The surface covered by the starting nanobody was a largely helical face of an SRA1/Sec31 domain-containing protein from Glomeromycetes fungi, where a hydrophobic patch lay among charged, mostly basic side chains. Every structure and binding outcome described here was computed, and none was measured.

Target sequence, possibly a single domain of the protein: MTVETKLTDFRTATITQHWNDPPQKIFIKADDGYDRLDSYQIRLILEKILENCKNNSMVSDKRMVTDSEKRLALLFERLEKEQISESILGRLCKMCEYIKENDFTNALTIHSNLMTTDFENEGKWLLGIKRLLDLCKKKLESK

Starting nanobody sequence: EVQLVESGGGVVQPGGSLRLSCVASRIDLDDSIFAWYRQTPGNQRDWLATIDDDDDTFYADSVKGRFTVSRDNAKNTVYLQMNSLRPEDTALYYCRDFDDKYWGQGTLVTVSS

Folding the sequences together gives this model.
Amino acid sequence: MTVETKLTDFRTATITQHWNDPPQKIFIKADDGYDRLDSYQIRLILEKILENCKNNSMVSDKRMVTDSEKRLALLFERLEKEQISESILGRLCKMCEYIKENDFTNALTIHSNLMTTDFENEGKWLLGIKRLLDLCKKKLESK
Amino acid sequence: EVQLVESGGGVVQPGGSLRLSCVASRIDLDDSIFAWYRQTPGNQRDWLATIDDDDDTFYADSVKGRFTVSRDNAKNTVYLQMNSLRPEDTALYYCRDFDDKYWGQGTLVTVSS
């Protein structure tokens, strides 16, 4: 078993200067099982598509956009407080990969899986994500 | 706080239908998110269907097309219409306001084979 590959992680010790200006999130990796970089990426991707919907929605969709924004704020608060389990984070990351590819059908498949397994504790923001993904899919199909 | 009491369960043959009811003890039902769940012995409760505060509905794949959730705010009641019932639908069924932390006793549905 070679320890060298682990040791490096780069090094270590000297390079962990924290710098720098890199996002502090790299240095604040939590031991509780959350990867803060994944949470940050999830938030950025969801905020981006929410903002796009806010700027481009028709009047008839404004209620759904406002409601999605309200419900996603619940997810973002729970992400900041590290209250989302590692299992849910992994599925959110995969969903966000599909979102970046404009593959809202597969993103919705992951969403359905989350609803089936986690509605009891996470249902409010899950409903917000469903509305947001539906709006994005509708817009993509109408181009 | 909303208190919900489930009823309408019973014994039915495969292919049959039942309508479950969940009656709220408070009069302001229309701002709430309600969900139906079911549980068999030794297993976790499974989410089945939700009706949200805008009356949008959502279903688990296992019941989509067969079950319909609805709400009658004038009667403070949430319904689950169950059609095309199968033996694997045999379970104790619960209705719950999302913000409640307590479960009721549920209503038993038995689909005899």
């Amino acid at each position: 078993m070679t320890v060298e590959t682990k040791l490096t992680d780069f090094r270590t010790a000297t390079i962990t200067q924290h710098w720098n200006d890199p996002p502090q999130k790299i240095f604040i990796k939590a031991d509780d099982g959350y990867d803060r970089l994944d949470s940050y990426q999830i938030r950025l991707i969801l905020e981006k598509i929410l903002e796009n919907c806010k700027n481009n929605s028709m009047v008839s969709d404004k209620r759904m956009v406002t409601d999605s924004e309200k419900r996603l704020a619940l997810l973002f608060e729970r992400l900041e407080k590290e209250q989302i389990s590692e299992s849910i984070l992994g599925r959110l990351c995969k969903m966000c990969e599909y979102i970046k590819e404009n593959d809202f059908t597969n993103a919705l498949t992951i969403h359905s899986n989350l609803m089936t397994t986690d509605f009891e504790n996470e249902g409010k923001w899950l409903l917000g994500i469903k509305r947001l993904l539906d709006l994005c899919k509708k817009k993509l199909e109408s181009k | 706080e909303v208190q919900l009491v489930e009823s309408g369960g019973g014994v039915v043959q495969p292919g049959g239908s039942l309508r479950l009811s969940c009656v709220a003890s408070r009069i302001d039902l229309d701002d709430s998110i309600f969900a139906w769940y079911r549980q068999t012995p030794g297993n976790q409760r499974d989410w089945l269907a939700t009706i949200d505060d805008d009356d949008d509905t959502f279903y688990a794949d296992s019941v989509k097309g067969r079950f319909t959730v609805s709400r009658d705010n004038a009667k403070n009641t949430v319904y689950l219409q169950m059609n095309s019932l199968r033996p694997e639908d045999t379970a104790l069924y619960y209705c719950r306001d999302f913000d409640d932390k307590y479960w009721g006793q549920g209503t038993l549905v038995t689909v005899s084979s």

Residues were numbered sequentially along each chain, without an antibody numbering scheme. The target's Met115, Phe119 and Leu127 formed the patch, with Arg63, Arg71, Glu120, Lys124, Lys130 and Arg131 nearby. All three of the binder's CDR loops made contact, as did framework residues Trp47 and Trp103. Each mutant was built on the best design so far, initially the starting nanobody, and compared with it.

Under Asp52→Glu and Phe98→Trp, predicted binding was far worse. Asp52 in CDR2 had formed a salt bridge with the target's Arg131, while Phe98 in CDR3 had rested against the target's Phe119, Gly123 and Lys124. Both substitutions preserved chemical character but added size, which may have spoiled the fit. No reliable pose emerged to test that explanation, and the mutant was dropped.

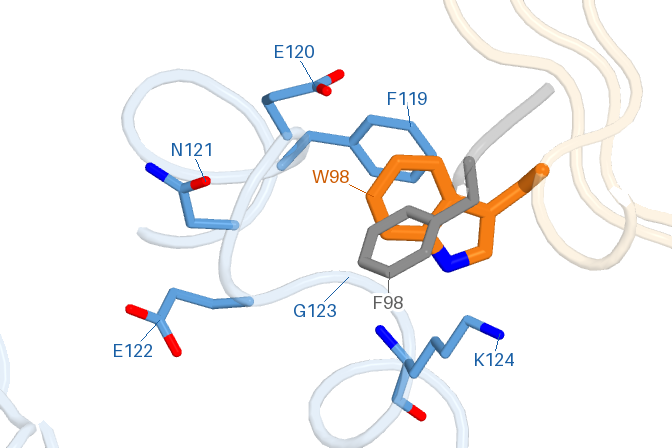
Phe98→Trp near the target's Phe119, Gly123 and Lys124, with the old side chain gray, the new one orange and target residues blue. Here and below, any dashes link polar atoms that lie close in one sampled model; the text counts only contacts that most of the models share.

The combination of Asp52→Asn, Phe58→Ile and Phe98→Met was a heavy loser in predicted binding and was discarded. Phe58 in CDR2 had covered the target's Met115, Leu127 and Lys130. The mutant gave up a charge and both aromatic rings at once, and it could not be placed on the target with confidence, so the cost of each substitution remained unknown.

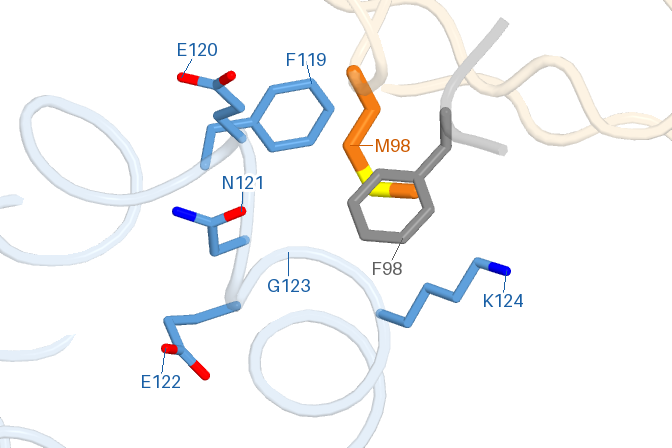
Phe98→Met beside the target's Phe119, Gly123 and Lys124.

The variant carrying Ala35→Ser, Thr50→Gln and Phe98→Asn was modelled as a much weaker binder than the best design so far and was rejected. Ala35 in CDR1, Thr50 in CDR2 and Phe98 had all touched the target's Phe119. More polar side chains probably made poor partners for that nonpolar ring, although the new pose was too uncertain to show it.

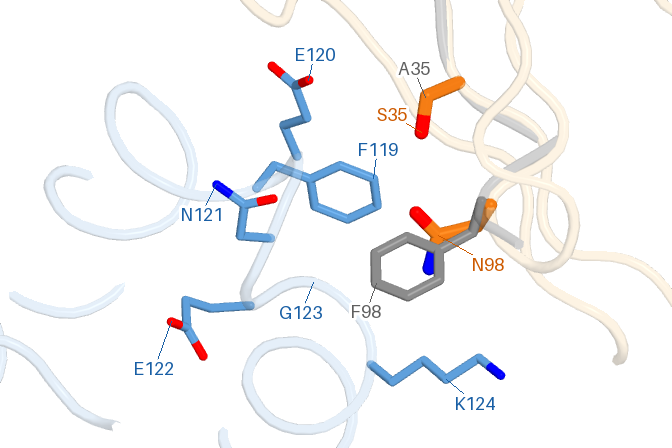
Phe98→Asn and Ala35→Ser near the target's Phe119 and Lys124, with the mutant overlaid on the earlier pose.

Ile33→Gln with Arg96→Asn severely compromised predicted affinity and was not retained. Ile33 in CDR1 had lain against the target's Lys124 and Leu127. In the mutant's different pose, Gln33 touched Leu127 and hydrogen-bonded to the target's Arg131. Asn96 in CDR3 found no stable partner, whereas Arg96 had paired with the target's Glu120. The new hydrogen bond apparently could not make up for what was lost.

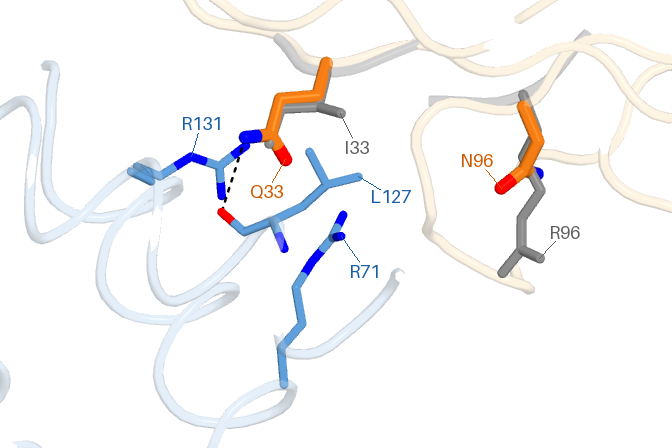
Ile33→Gln and Arg96→Asn with the target's Arg71, Leu127 and Arg131, the old binder overlaid on the new pose.

Against the target, Phe58→Leu and Phe98→Trp made for a worse binder in the prediction and were set aside. The pose shifted, with Leu58 leaving the target's Met115 and reaching Arg131. Trp98 kept the target's Phe119 and Lys124 but lost Gly123. A glycine lets a ring lie close to a helix, and the larger indole may have fitted that spot less well. The binder's Asp54 also lost its salt bridge to Arg131.

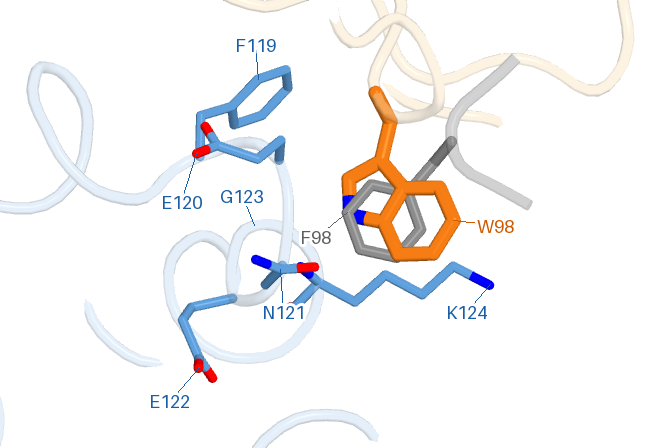
Phe98→Trp alongside the target's Phe119, Glu120, Gly123 and Lys124.

The mutant with Ile33→Phe and Asp99→Tyr was expected to bind less avidly than the best design so far and was abandoned. Phe33 added contact with the target's Phe119, but Tyr99 in CDR3 had no lasting contact to replace the salt bridge between Asp99 and the target's Lys124. As the pose moved, the binder's Asp52 also parted from the target's Arg131. Lost charge pairing plausibly outweighed the extra packing.

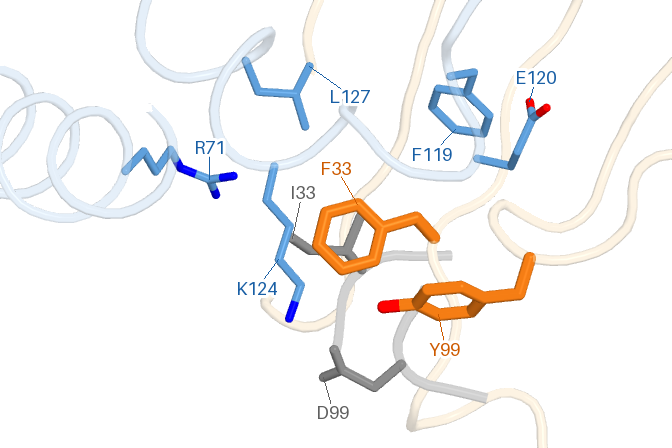
Ile33→Phe and Asp99→Tyr with the target's Arg71, Phe119, Lys124 and Leu127.

Under Thr50→Asp and Asp54→Asn, computed binding was much worse, and neither was kept. Asp54 in CDR2 had bridged the target's Arg63 and Arg131, while sitting near the like-charged Asp67. Asp50 introduced a charge where threonine had met the target's Phe119, potentially a costly place to shed water. Without a dependable pose, this remained an inference.

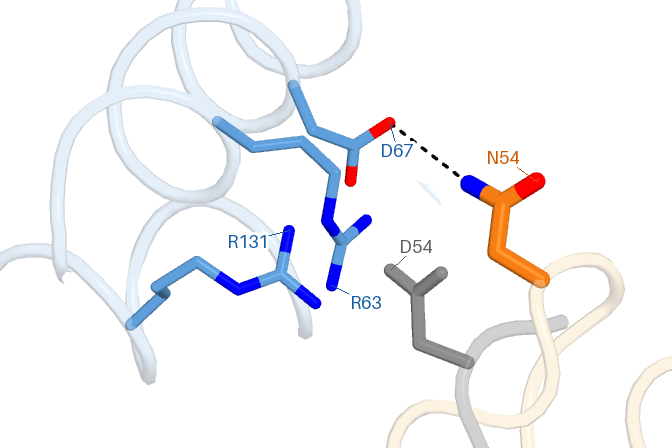
Asp54→Asn near the target's Arg63, Asp67 and Arg131.

The pairing of Asp52→Asn and Phe98→Gly lost heavily in predicted binding and was discarded. In a shifted pose, Asn52 only grazed the target's Arg71, Leu127 and Arg131, and Gly98 scarcely reached its Phe119 and Glu120. Glycine offered nothing in place of the ring and may also have loosened CDR3, though its effect was not isolated.

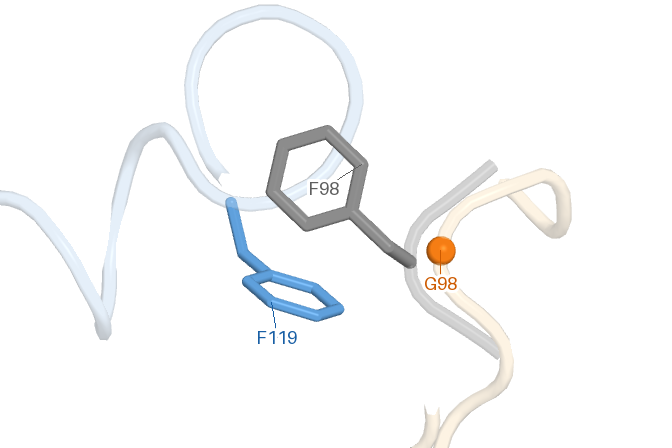
Phe98→Gly beside the target's Phe119, with the old binder superimposed on the new pose.

The Asp54→Tyr, Phe58→Ile variant differed little from the best design so far in modelled binding and did not replace it. Tyr54 exchanged salt bridges for packing on the target's Met64 and Arg131 and a hydrogen bond to Asp67, removing a like-charge approach. Ile58 kept the target's Met115, Leu127 and Lys130. Neither the charge at 54 nor the ring at 58 therefore appeared indispensable.

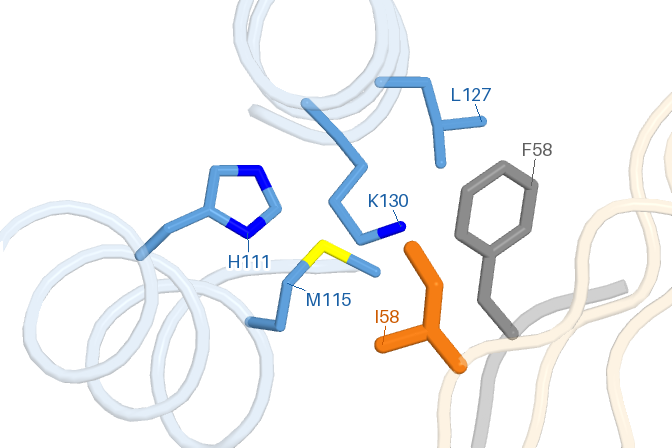
Phe58→Ile near the target's His111, Met115, Leu127 and Lys130.

Ala35→Gln with Asp54→Leu sharply reduced predicted affinity and was rejected. Gln35 still touched the target's Phe119, but the binder's Trp47 lost that ring and Phe98 lost the target's Gly123. Leu54 packed against the target's Arg63 and Asp67, with a backbone hydrogen bond to Arg63 but no salt bridges. Since tyrosine had been tolerated at 54, crowding by Gln35 was a plausible cause, despite a new salt bridge from the binder's Lys101 to the target's Glu120.

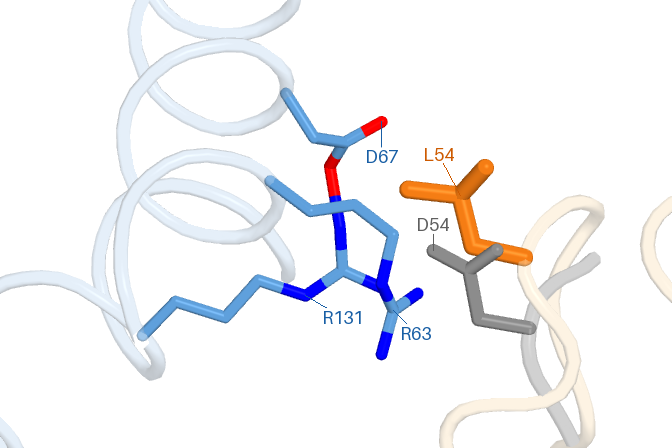
Asp54→Leu with the target's Arg63, Asp67 and Arg131.

Asp30→Arg and Phe58→Tyr made for a better binder in the prediction, and this mutant became the best design so far. Position 30 in CDR1 had no persistent contact before or after. The pose shifted, leaving Tyr58 on the target's Met115 alone. The binder's Asp52 switched from the target's Arg131 to Lys130, Asp53 switched from Arg71 to Arg131, and framework Tyr37 gained a hydrogen bond to the target's Glu120. The benefit may have come from this rearrangement, but could not be assigned to either substitution.

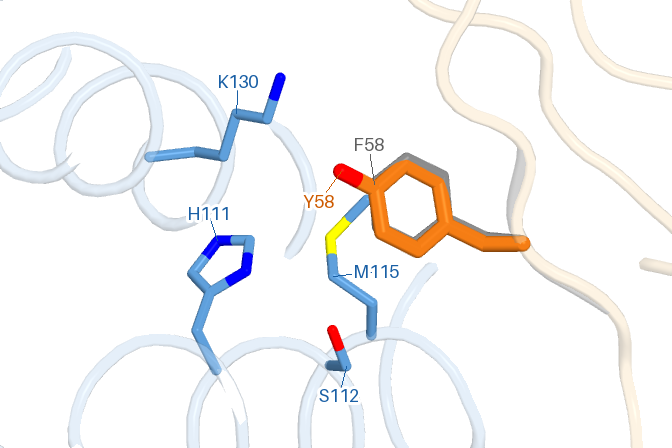
Phe58→Tyr near the target's Ser112, Met115 and Lys130, with the old binder overlaid on the new pose.

The mutant adding Leu29→Val and Asp52→Leu was expected to bind more avidly than the best design so far, and it took that place. Position 29 in CDR1 remained without stable contact. Leu52 traded the salt bridge to the target's Lys130 for packing on Leu127 and Lys130, while the binder's Tyr58 gained the target's Ser112. Leucine probably suited the edge of the hydrophobic patch and the lysine's aliphatic stem, although Val29 could have contributed indirectly.

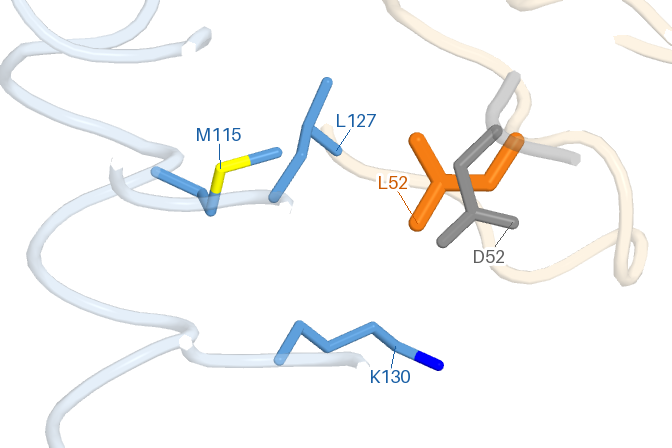
Asp52→Leu beside the target's Met115, Leu127 and Lys130.

Under Ile33→Val and Asp55→Gly, predicted binding was essentially unaffected, and the pair was not adopted. The shorter Val33 still reached the target's Leu127, and the binder's Ala35 regained contact with the target's Phe119. Position 55 in CDR2 had no consistent partner as either residue, in keeping with the neutral result.

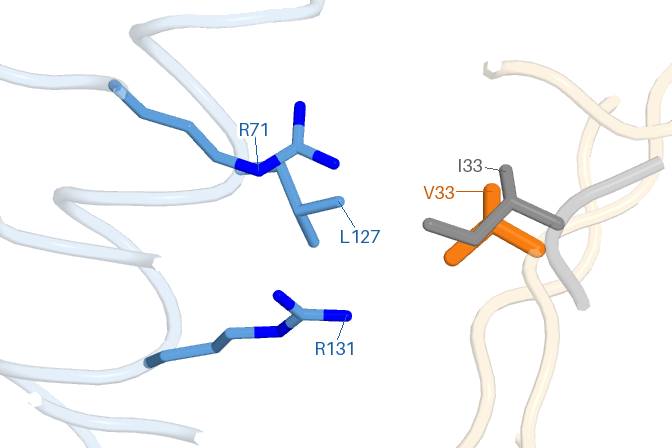
Ile33→Val near the target's Arg71, Leu127 and Arg131.

Tyr59→Leu with Arg96→Asp was a loser for computed binding and was dropped. Position 59 in CDR2 merely brushed the target's Thr116 in both forms. Asp96 lost the salt bridge to the target's Glu120, and the hydrogen bond from the binder's Tyr37 to that glutamate also disappeared. Reversing the charge opposite an acidic residue was the likelier cause.

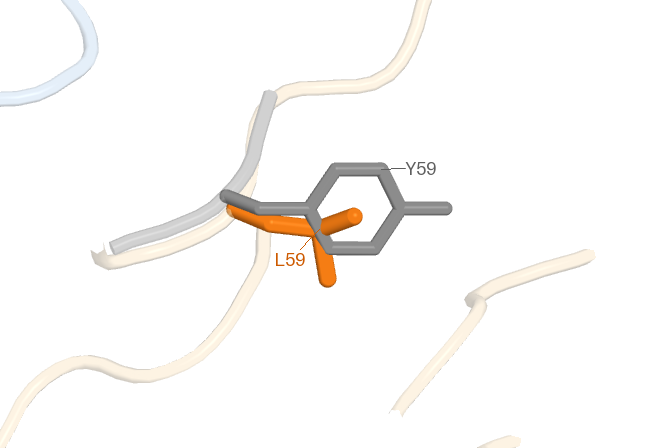
Tyr59→Leu, with no target residue close enough to be drawn.

The Phe98→Trp, Asp99→Gly variant was modelled as a weaker binder than the best design so far and was not kept. Phe98 had spanned the target's Phe119, Gly123, Lys124 and Leu127, whereas Trp98 met only Phe119 and Glu120. Gly99 also forfeited the salt bridge that Asp99 made with the target's Arg71 in this pose. Either loss could have mattered.

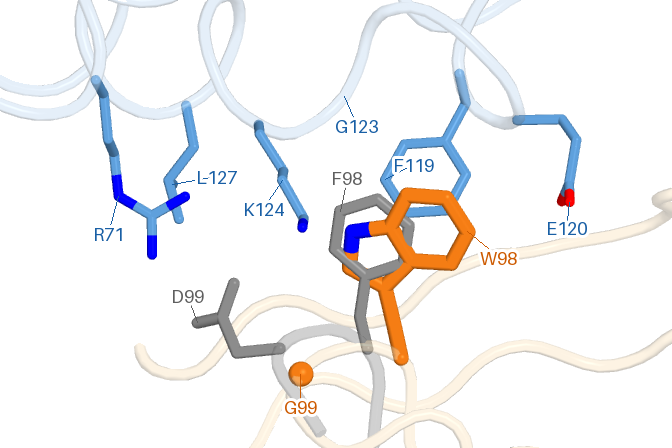
Phe98→Trp and Asp99→Gly with the target's Arg71, Phe119, Gly123, Lys124 and Leu127.

Together, Ile33→Val, Phe34→Met and Lys101→Asp boosted predicted affinity and were carried forward. Val33 maintained contact with the target's Leu127, while positions 34 in CDR1 and 101 in CDR3 had no steady partner before or after. The contacts did not explain the gain. Because Val33 had appeared in a neutral mutant, an indirect effect of Met34 or Asp101 was possible.

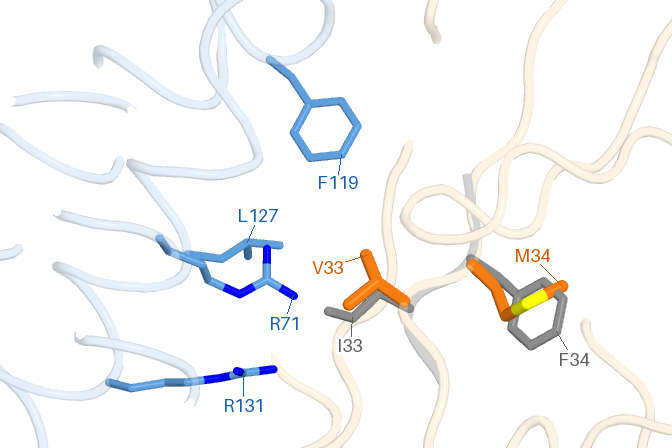
Ile33→Val and Phe34→Met with the target's Arg71, Phe119, Leu127 and Arg131.

This mutant was the best design overall, with a confidently modelled interface and far better predicted binding than the start. It carried Leu29→Val, Asp30→Arg, Ile33→Val, Phe34→Met, Asp52→Leu, Phe58→Tyr and Lys101→Asp.

Final nanobody sequence: EVQLVESGGGVVQPGGSLRLSCVASRIDVRDSVMAWYRQTPGNQRDWLATILDDDDTYYADSVKGRFTVSRDNAKNTVYLQMNSLRPEDTALYYCRDFDDDYWGQGTLVTVSS

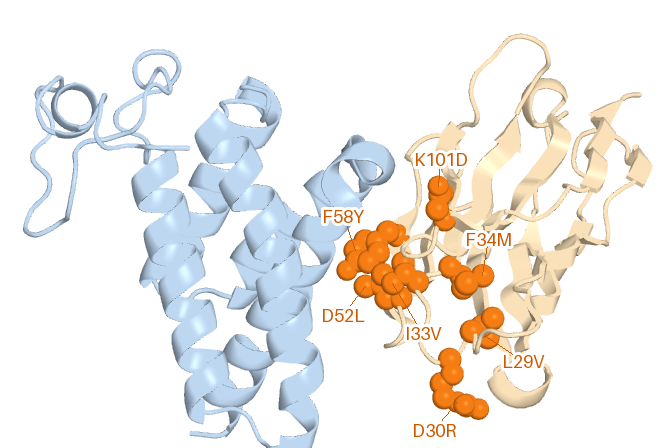
The whole final complex, with the target pale blue, the binder pale orange and side chains that differ from the start as orange spheres.

The predictions favored close, largely nonpolar cover of the target's hydrophobic patch. The binder's Trp47, Thr50 and Phe98 met the target's Phe119, with Phe98 extending over Gly123, Lys124 and Leu127. Aliphatic side chains at binder positions 33 and 52 covered Leu127, and Tyr58 lay on the target's Ser112 and Met115. Around this core, the favored arrangement used opposite charges: the binder's Arg96, supported by Tyr37, engaged the target's Glu120, while binder aspartates 99 and 53 paired with the target's Arg71 and Arg131, respectively. Aspartates 54 and 56 paired with its Lys130, despite the nearby Asp134.

Predicted binding fell in every mutant that replaced Phe98, Arg96 or Asp99, or put a more polar side chain at binder position 35 or 50 beside the target's Phe119. Those substitutions always came with others, so individual blame remained uncertain, but they were the changes the predictions most consistently disfavored.